The starting design was a nanobody that sat against GL16454, from the obscura group, with all three of its CDR loops touching a surface of helices and loops.

Target sequence: MSFDRNTNNTQEPTAAAASDTREETLVESLMENLVHIRVQQRSSSRKTITTVQGLAAEFDLKKITRACRKEFACNGTVTEHPEQGLVIHLEGDQRENVRQWLIKTDLCKPDQLKVH

Starting nanobody sequence: AVQLQASGGGFVQPGGSLRLSCAASGFSIDISTMGWFRQAPGKEREFVSAIIGILDKIYYADSVKGRFTISRDNSKNTVYLQMNSLRAEDTATYYCAARHGVLRPVDEPESYKYWGQGTQVTVSS

Computed backbone of the complex, before any changes:
């Protein structure tokens, strides 16, 4: 039993294994948490708000929010939550727009996203 | 439509400097991965530098580390490559490239979706 359990154990035959090592470790840590996309109706204004929670802390969420404002033609902001960390808020029901955009921009894998 | 336009190449003496620009349209460099690659005649395209915009992370090939600096101006949607202490082996066509996201190695040309037409840098005495 010399070799097989170590060789194929990780299923990691990256074609450029030497060039991938540092960046793949970063990517794996970025994909650890589920990302929750929710909509809620804010107060008496009757406006809907889309929230995005659980994006990796390494991401600059202000940049993501700015890109979403331009792409979806909506307002948006980042808020800090004691338990959930930073959360993106976008005006309107942007759930499908955000889901598609996060996948298109390769910031999240599809199975990472939960749309409520 | 996405477009990248590289400029700023030219002839320079060894030890000299050049600043390359890559103007982007059709997407925001702020959330993109932007890379510089170069190709000398008869050689494969090689990685020079990249910035992962959403992470604010910068990478350099070992051959240019300490001599080249990648930077950007988001208000102009433009990435720069400041090249100092140029050597004859830096002679190549320099290409800027772009992709979305962070999930692939920055030094692999095939991970980039969009490419500029390149700008020639020639270092000779």
């Amino acid at each position: 039993m010399s070799f097989d359990r170590n060789t194929n154990n990780t299923q990691e035959p990256t074609a450029a294994a030497a060039s991938d090592t540092r960046e793949e470790t970063l990517v794996e840590s970025l994909m650890e948490n589920l990302v929750h996309i929710r909509v809620q109706q804010r107060s008496s204004s009757r406006k809907t708000i889309t929230t995005v929670q659980g994006l990796a802390a390494e991401f600059d969420l202000k940049k993501i929010t700015r890109a979403c404002r331009k792409e979806f033609a909506c307002n948006g902001t980042v808020t800090e939550h004691p338990e959930q960390g930073l959360v993106i808020h976008l005006e309107g029901d942007q759930r499908e727009n955000v889901r598609q955009w996060l996948i298109k921009t390769d910031l999240c894998k599809p199975d990472q996203l939960k749309v409520h | 439509a996405v477009q990248l336009q590289a400029s700023g190449g030219g002839f320079v003496q060894p030890g000299g400097s050049l600043r390359l620009s890559c103007a982007a349209s059709g997407f925001s460099i702020d959330i993109s991965t932007m890379g510089w690659f170069r190709q000398a005649p008869g050689k494969e395209r090689e990685f020079v530098s990249a910035i992962i915009g959403i992470l604010d992370k910068i990478y350099y090939a070992d051959s240019v580390k300490g001599r080249f600096t990648i930077s950007r101006d988001n208000s102009k949607n433009t990435v720069y490559l400041q090249m100092n202490s140029l050597r004859a082996e830096d002679t190549a066509t320099y290409y800027c490239a772009a992709r979305h996201g962070v999930l692939r190695p920055v030094d692999e040309p095939e991970s980039y979706k969009y490419w500029g037409q390149g700008t020639q840098v020639t270092v000779s005495s």

Residues are numbered sequentially along each chain, not by an antibody scheme. All structures were predicted by computer, and each outcome was calculated from the modelled interface rather than measured.

In CDR1, Asp30 formed salt bridges with target Lys63 and Arg66, and Ile31 lay against target Lys63, Ala67 and Trp101. In CDR2, the Gly53 backbone and the Asp56 side chain also engaged that lysine, while Ile54 nestled among target Phe59, Lys63, Ile64 and Leu107 and shared a main-chain hydrogen bond with target Asp60. CDR3 added a similar bond from Gly101 to target Thr105, and nonpolar contacts through Val102 and Leu103. Each step made replacements in the best nanobody so far, the reference, and was compared with it.

In step 1, Leu103Arg left the ranking about the same. The leucine had rested against target Val27, Met31 and Asp106. An arginine could in principle pair with that aspartate, but the variant could not be placed reliably, so its contacts were unknown. The starting design remained the reference.

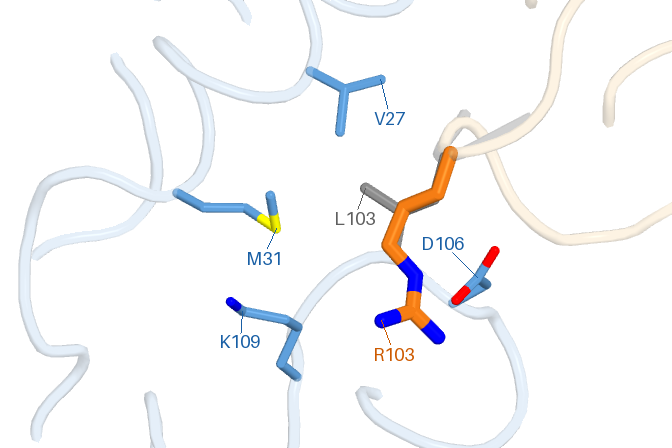
Leu103Arg laid onto the earlier pose near target Val27, Met31 and Asp106, with the old side chain gray, the new one orange and target residues blue. These views use one predicted model apiece and draw its polar contacts as dashes; some don't hold up in repeat predictions, and the text doesn't count them.

Step 2, Ile54Leu + Leu55Pro + Arg104Ser, ranked worse and was dropped. Ile54 had occupied the hydrophobic patch around target Phe59, Leu55 had touched target Leu30, Glu58 and Phe59, and Arg104 had lacked a stable partner. No dependable pose emerged. Altered branching beside a proline may have distorted CDR2, but no single replacement could be blamed.

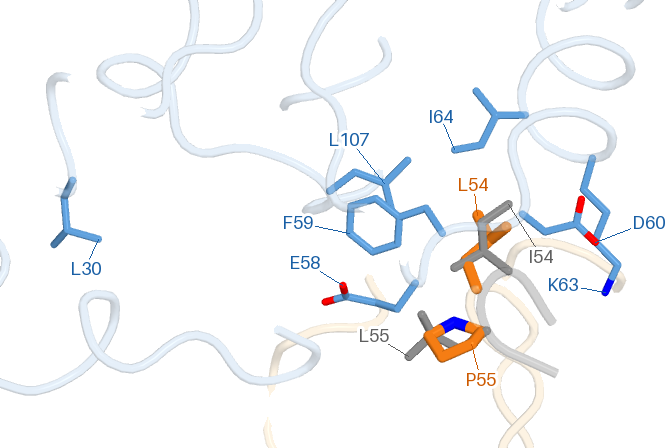
Ile54Leu and Leu55Pro with target Leu30, Glu58, Phe59, Ile64 and Leu107.

Glu108Arg, in step 3, was predicted to be harmless but no help, and was not kept. The CDR3 glutamate had made no lasting contact, and in a shifted pose the arginine only grazed target Glu24. The position seemed too peripheral for a charge reversal to matter.

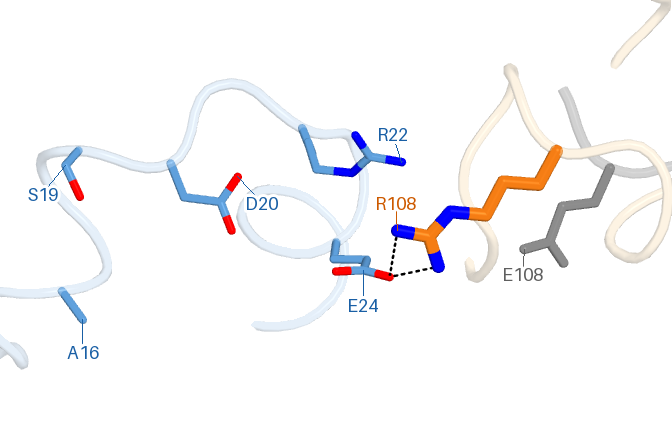
Glu108Arg near target Asp20, Arg22 and Glu24.

In step 4, Asp56Asn was neither favored nor disfavored by the calculation. Asp56 had formed a salt bridge with target Lys63 while lying near the like charge of target Asp60. The neutral asparagine hydrogen-bonded to both as the pose adjusted, so relief from repulsion plausibly offset the lost ion pair. The aspartate stayed.

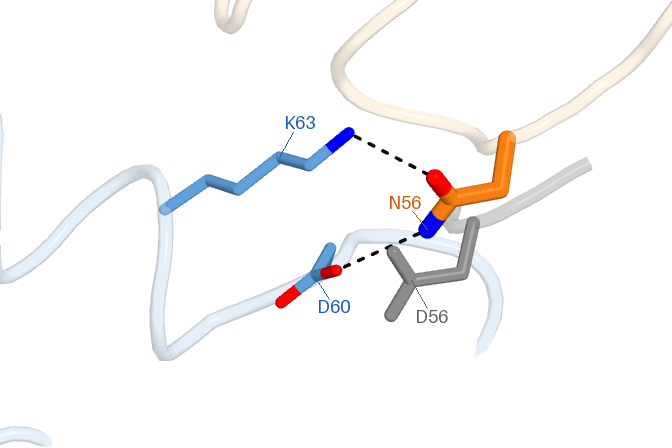
Asp56Asn with target Asp60 and Lys63.

Step 5 combined Leu55Ile + Asp56Asn + Leu103Trp and ranked about level with the reference, which stood. Ile55 retained target Glu58 and Phe59 but lost Leu30, and Asn56 repeated its hydrogen bonds. Trp103 left target Val27 and Met31 to lie against Asp106 and Leu107, bonding to the Asp106 backbone. The accompanying movement also separated binder Asp107 from the like charge of target Glu23. Gains and losses may have cancelled.

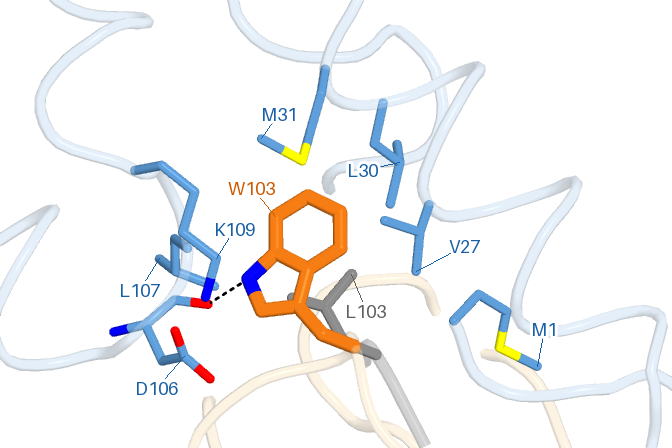
Leu103Trp among target Val27, Met31, Asp106 and Leu107.

With Pro105Arg in step 6, the nanobody was about as likely to bind, by the model, as before. The CDR3 proline had only brushed target Glu23, whereas the arginine hydrogen-bonded to target Thr21 and met target Glu24 through both packing and a backbone hydrogen bond. The shifted pose brought binder Leu55 and Val102 onto target Val27, and binder Tyr59 onto target Asp20. These added contacts brought no evident advantage, and the proline was retained.

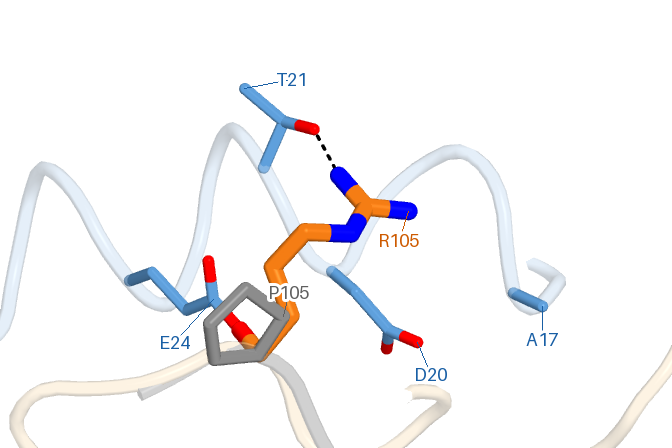
Pro105Arg near target Thr21 and Glu24, with the old binder laid onto the new pose.

Step 7, Leu55Ile + His100Asn + Leu103Arg, ranked better and became the reference. Ile55 again gave up target Leu30, and Asn100 in CDR3 touched target Thr105 as the histidine had. Arg103 lay along target Met31 and Lys109 and formed a salt bridge with Asp106, a setting suited to a long aliphatic chain with a charged tip. Binder Asp107 also moved away from target Glu23. Because Leu103Arg alone had been neutral and His100Asn was not isolated, the gain could be assigned only to the combination.

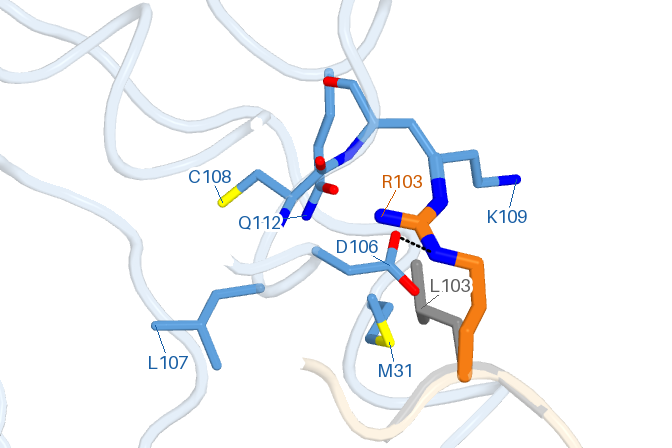
Leu103Arg near target Met31, Asp106 and Lys109, with the old binder laid onto the new pose.

Ser28Asn, in step 8, was predicted to be helpful and was carried forward. The CDR1 serine had no consistent partner, and the longer asparagine just reached Ala67 on a target helix. The pose moved as well, but so marginal a contact did not by itself explain the improvement.

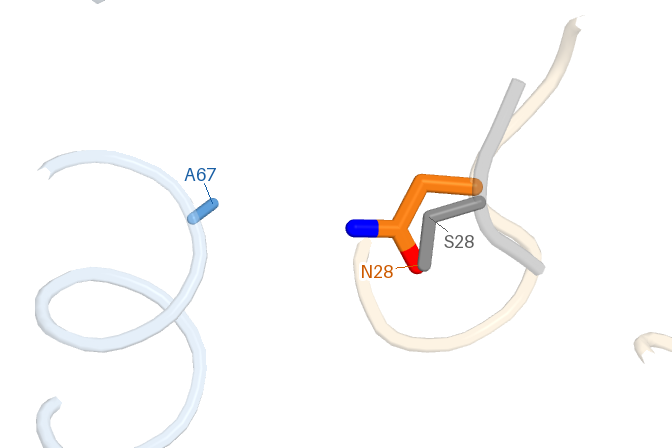
Ser28Asn beside target Ala67, with the old binder laid onto the new pose.

In step 9, Ile54Val + Tyr59Arg + Val106Ile was disfavored by the calculation and set aside. Val54 kept the isoleucine's partners, Arg59 in CDR2 gained a salt bridge with target Glu23 where the tyrosine had been unengaged, and binder position 106 made no stable contact either way. However, binder Val102 slipped off target Leu30, which it touched in the reference. That loss, or thinner packing by the smaller Val54, may have outweighed the new ion pair.

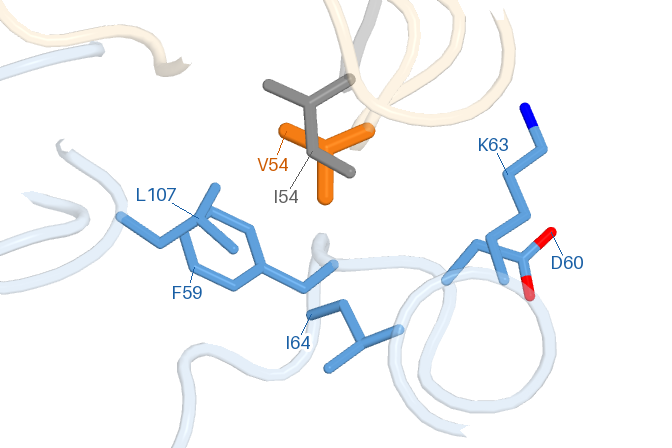
Ile54Val with target Phe59, Asp60, Ile64 and Leu107.

Step 10, Lys57Asn, was expected to hurt and was not adopted. This CDR2 lysine had skimmed target Thr7 and Asn8, while the shorter asparagine found no regular partner. The nanobody shifted and its Val102 again lost target Leu30, suggesting that the cost arose partly away from the replaced residue.

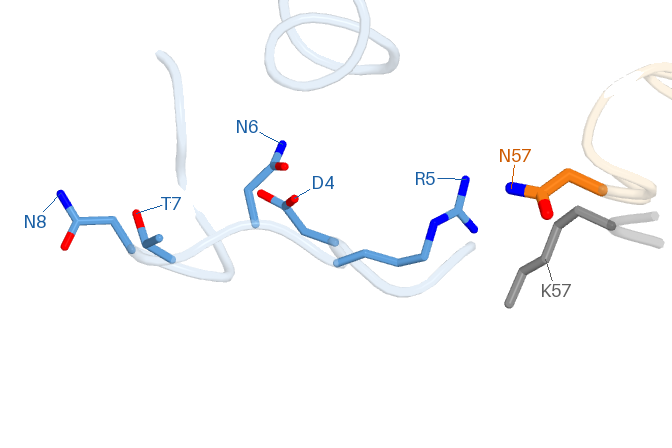
Lys57Asn near target Asn6, Thr7 and Asn8.

Val102Pro, in step 11, ranked far better and gave the new reference. Like the valine, the proline sat against target Leu30 and Phe59. In the adjusted pose, binder Tyr59 reached target Leu26, and binder Arg103 exchanged its contacts with target Asp106 and Lys109 for a hydrogen bond to the target Met31 backbone. Proline restricts the main chain and may have held CDR3 in a shape that fitted this nonpolar surface. The Arg103 salt bridge was evidently dispensable in that arrangement.

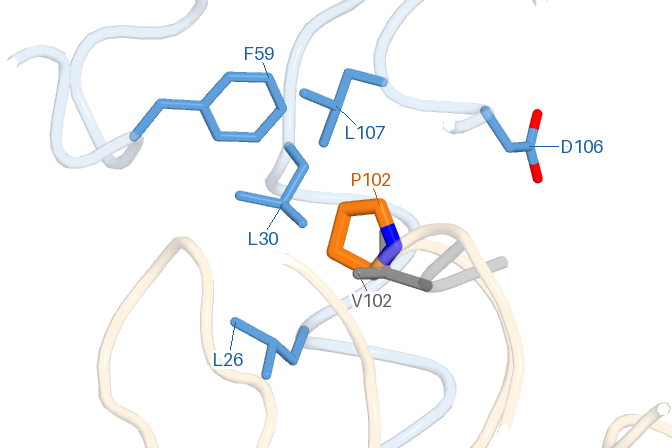
Val102Pro with target Leu26, Leu30, Phe59 and Leu107.

In step 12, Gly53Gln + Ile54Met + Lys57Trp made the nanobody far less likely to bind, by the model, and was discarded. Gly53 had bonded through its backbone to target Lys63, Ile54 had filled the hydrophobic patch, and Lys57 had by then been free of stable contacts. The variant's placement was too uncertain to interpret, although crowding of a closely fitted CDR2 was a reasonable guess.

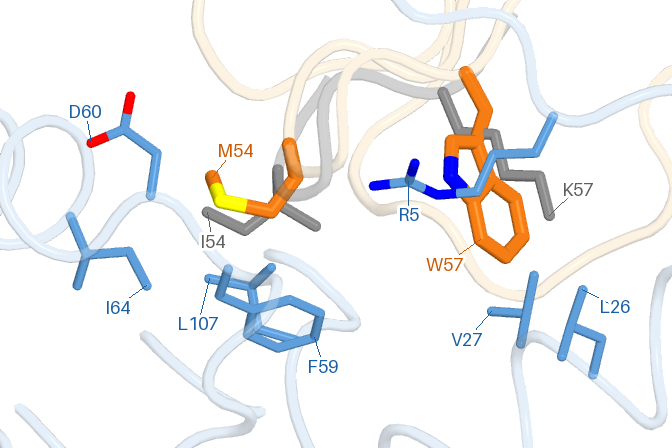
Ile54Met and Lys57Trp with target Leu26, Phe59, Ile64 and Leu107.

Tyr59Lys, in step 13, was predicted to be harmful, so the tyrosine stayed. Its ring had leaned on target Leu26, whereas the lysine settled on nothing, and binder Arg103 lost its bond to the target Met31 backbone as the pose changed. A broad aromatic face probably suited the leucine better than a flexible, charged chain.

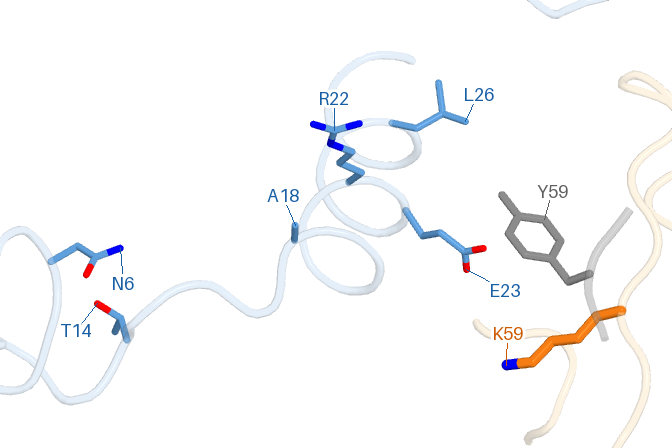
Tyr59Lys near target Arg22, Glu23 and Leu26.

Step 14 applied Glu108Arg to the current reference and made no appreciable difference to the ranking. The glutamate still had no fixed partner, and the arginine now made only glancing contact with target Arg22, again consistent with a position at the rim. The reference was unchanged.

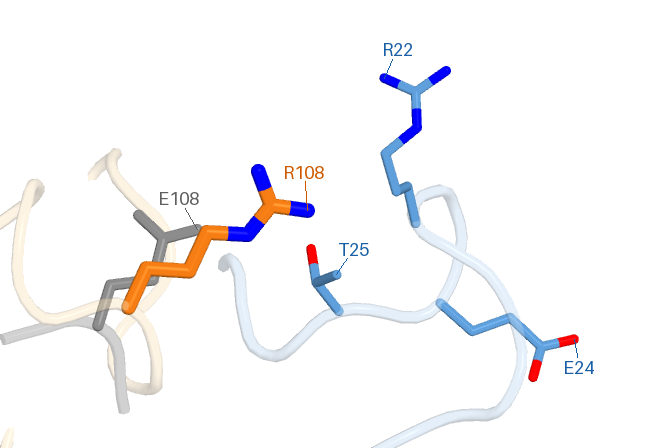
Glu108Arg near target Arg22, Glu24 and Thr25.

In step 15, Gly101Lys was strongly disfavored by the calculation and was not kept. The glycine's main-chain hydrogen bond to target Thr105 disappeared, and the lysine scarcely reached target Asp106. As the pose moved, binder Tyr59 lost target Leu26, binder Pro102 lost target Leu30, and binder Asn100 lost a hydrogen bond to the target Lys104 backbone. The close approach of CDR3 probably depended on glycine's small size or its unusual backbone freedom.

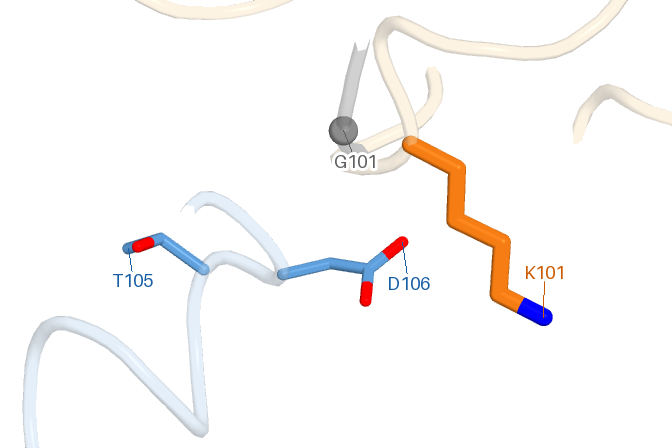
Gly101Lys with target Thr105 and Asp106.

Step 16, Ile54His + Arg103Asn + Pro105His, ranked far worse, leaving the reference in place. Ile54 had contacted target Phe59, Ile64 and Leu107, Arg103 had bonded to the backbone of target Leu30 and Met31, and Pro105 had rested on target Val27. No trustworthy pose was obtained. Polar histidines may have matched those nonpolar sites poorly, and asparagine lacks arginine's reach, but the effects could not be separated.

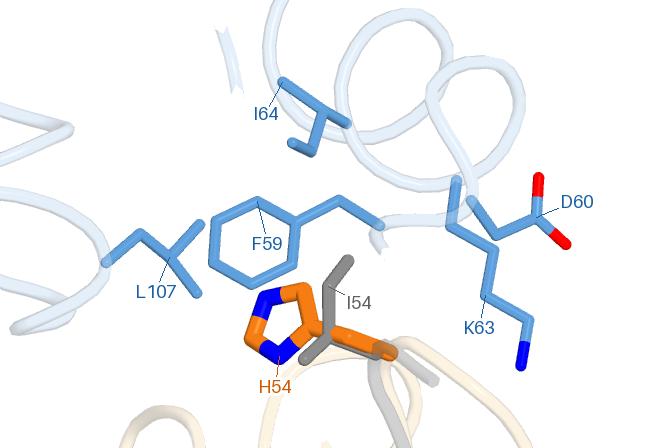
Ile54His laid onto the earlier pose, with target Phe59, Asp60, Ile64 and Leu107.

The best design overall was the reference established in step 11, carrying Ser28Asn + Leu55Ile + His100Asn + Val102Pro + Leu103Arg. It ranked far better than the starting design, and its interface was predicted with confidence.

Final nanobody sequence: AVQLQASGGGFVQPGGSLRLSCAASGFNIDISTMGWFRQAPGKEREFVSAIIGIIDKIYYADSVKGRFTISRDNSKNTVYLQMNSLRAEDTATYYCAARNGPRRPVDEPESYKYWGQGTQVTVSS

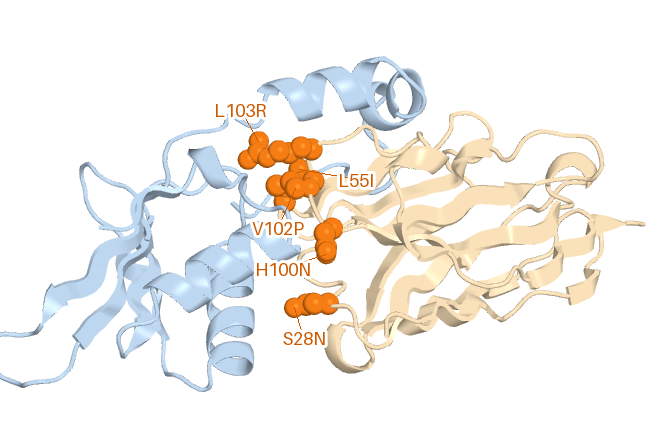
The whole final complex, with the target pale blue, the binder pale orange and the side chains that differ from the start as orange spheres.

Taken together, the predictions favored a binder that covered the target's nonpolar patch of Leu30, Phe59, Ile64 and Leu107 with Ile54, Ile55 and a rigid Pro102, secured by main-chain hydrogen bonds from Gly53, Ile54 and Gly101. Around this core, the preferred design placed acidic Asp30 by target Lys63 and Arg66, nonpolar Ile31 on target Trp101, and aromatic Tyr59 on target Leu26, while polar Asn100 and Arg103 bonded to the target backbone. Binder Asn28 and Lys57 were also favored, for less clear reasons. Binder position 56 tolerated aspartate or asparagine, and position 108 either charge.

The predictions argued against a bulky residue in place of binder Gly101, a positive charge in place of Tyr59, and changes that pulled position 102 off target Leu30. Every variant lacking Ile54 also ranked worse, although each carried other replacements. Added contacts at the rim did not reliably help, and the calculation instead favored close nonpolar packing, with loops shaped to keep their backbone hydrogen bonds to the target.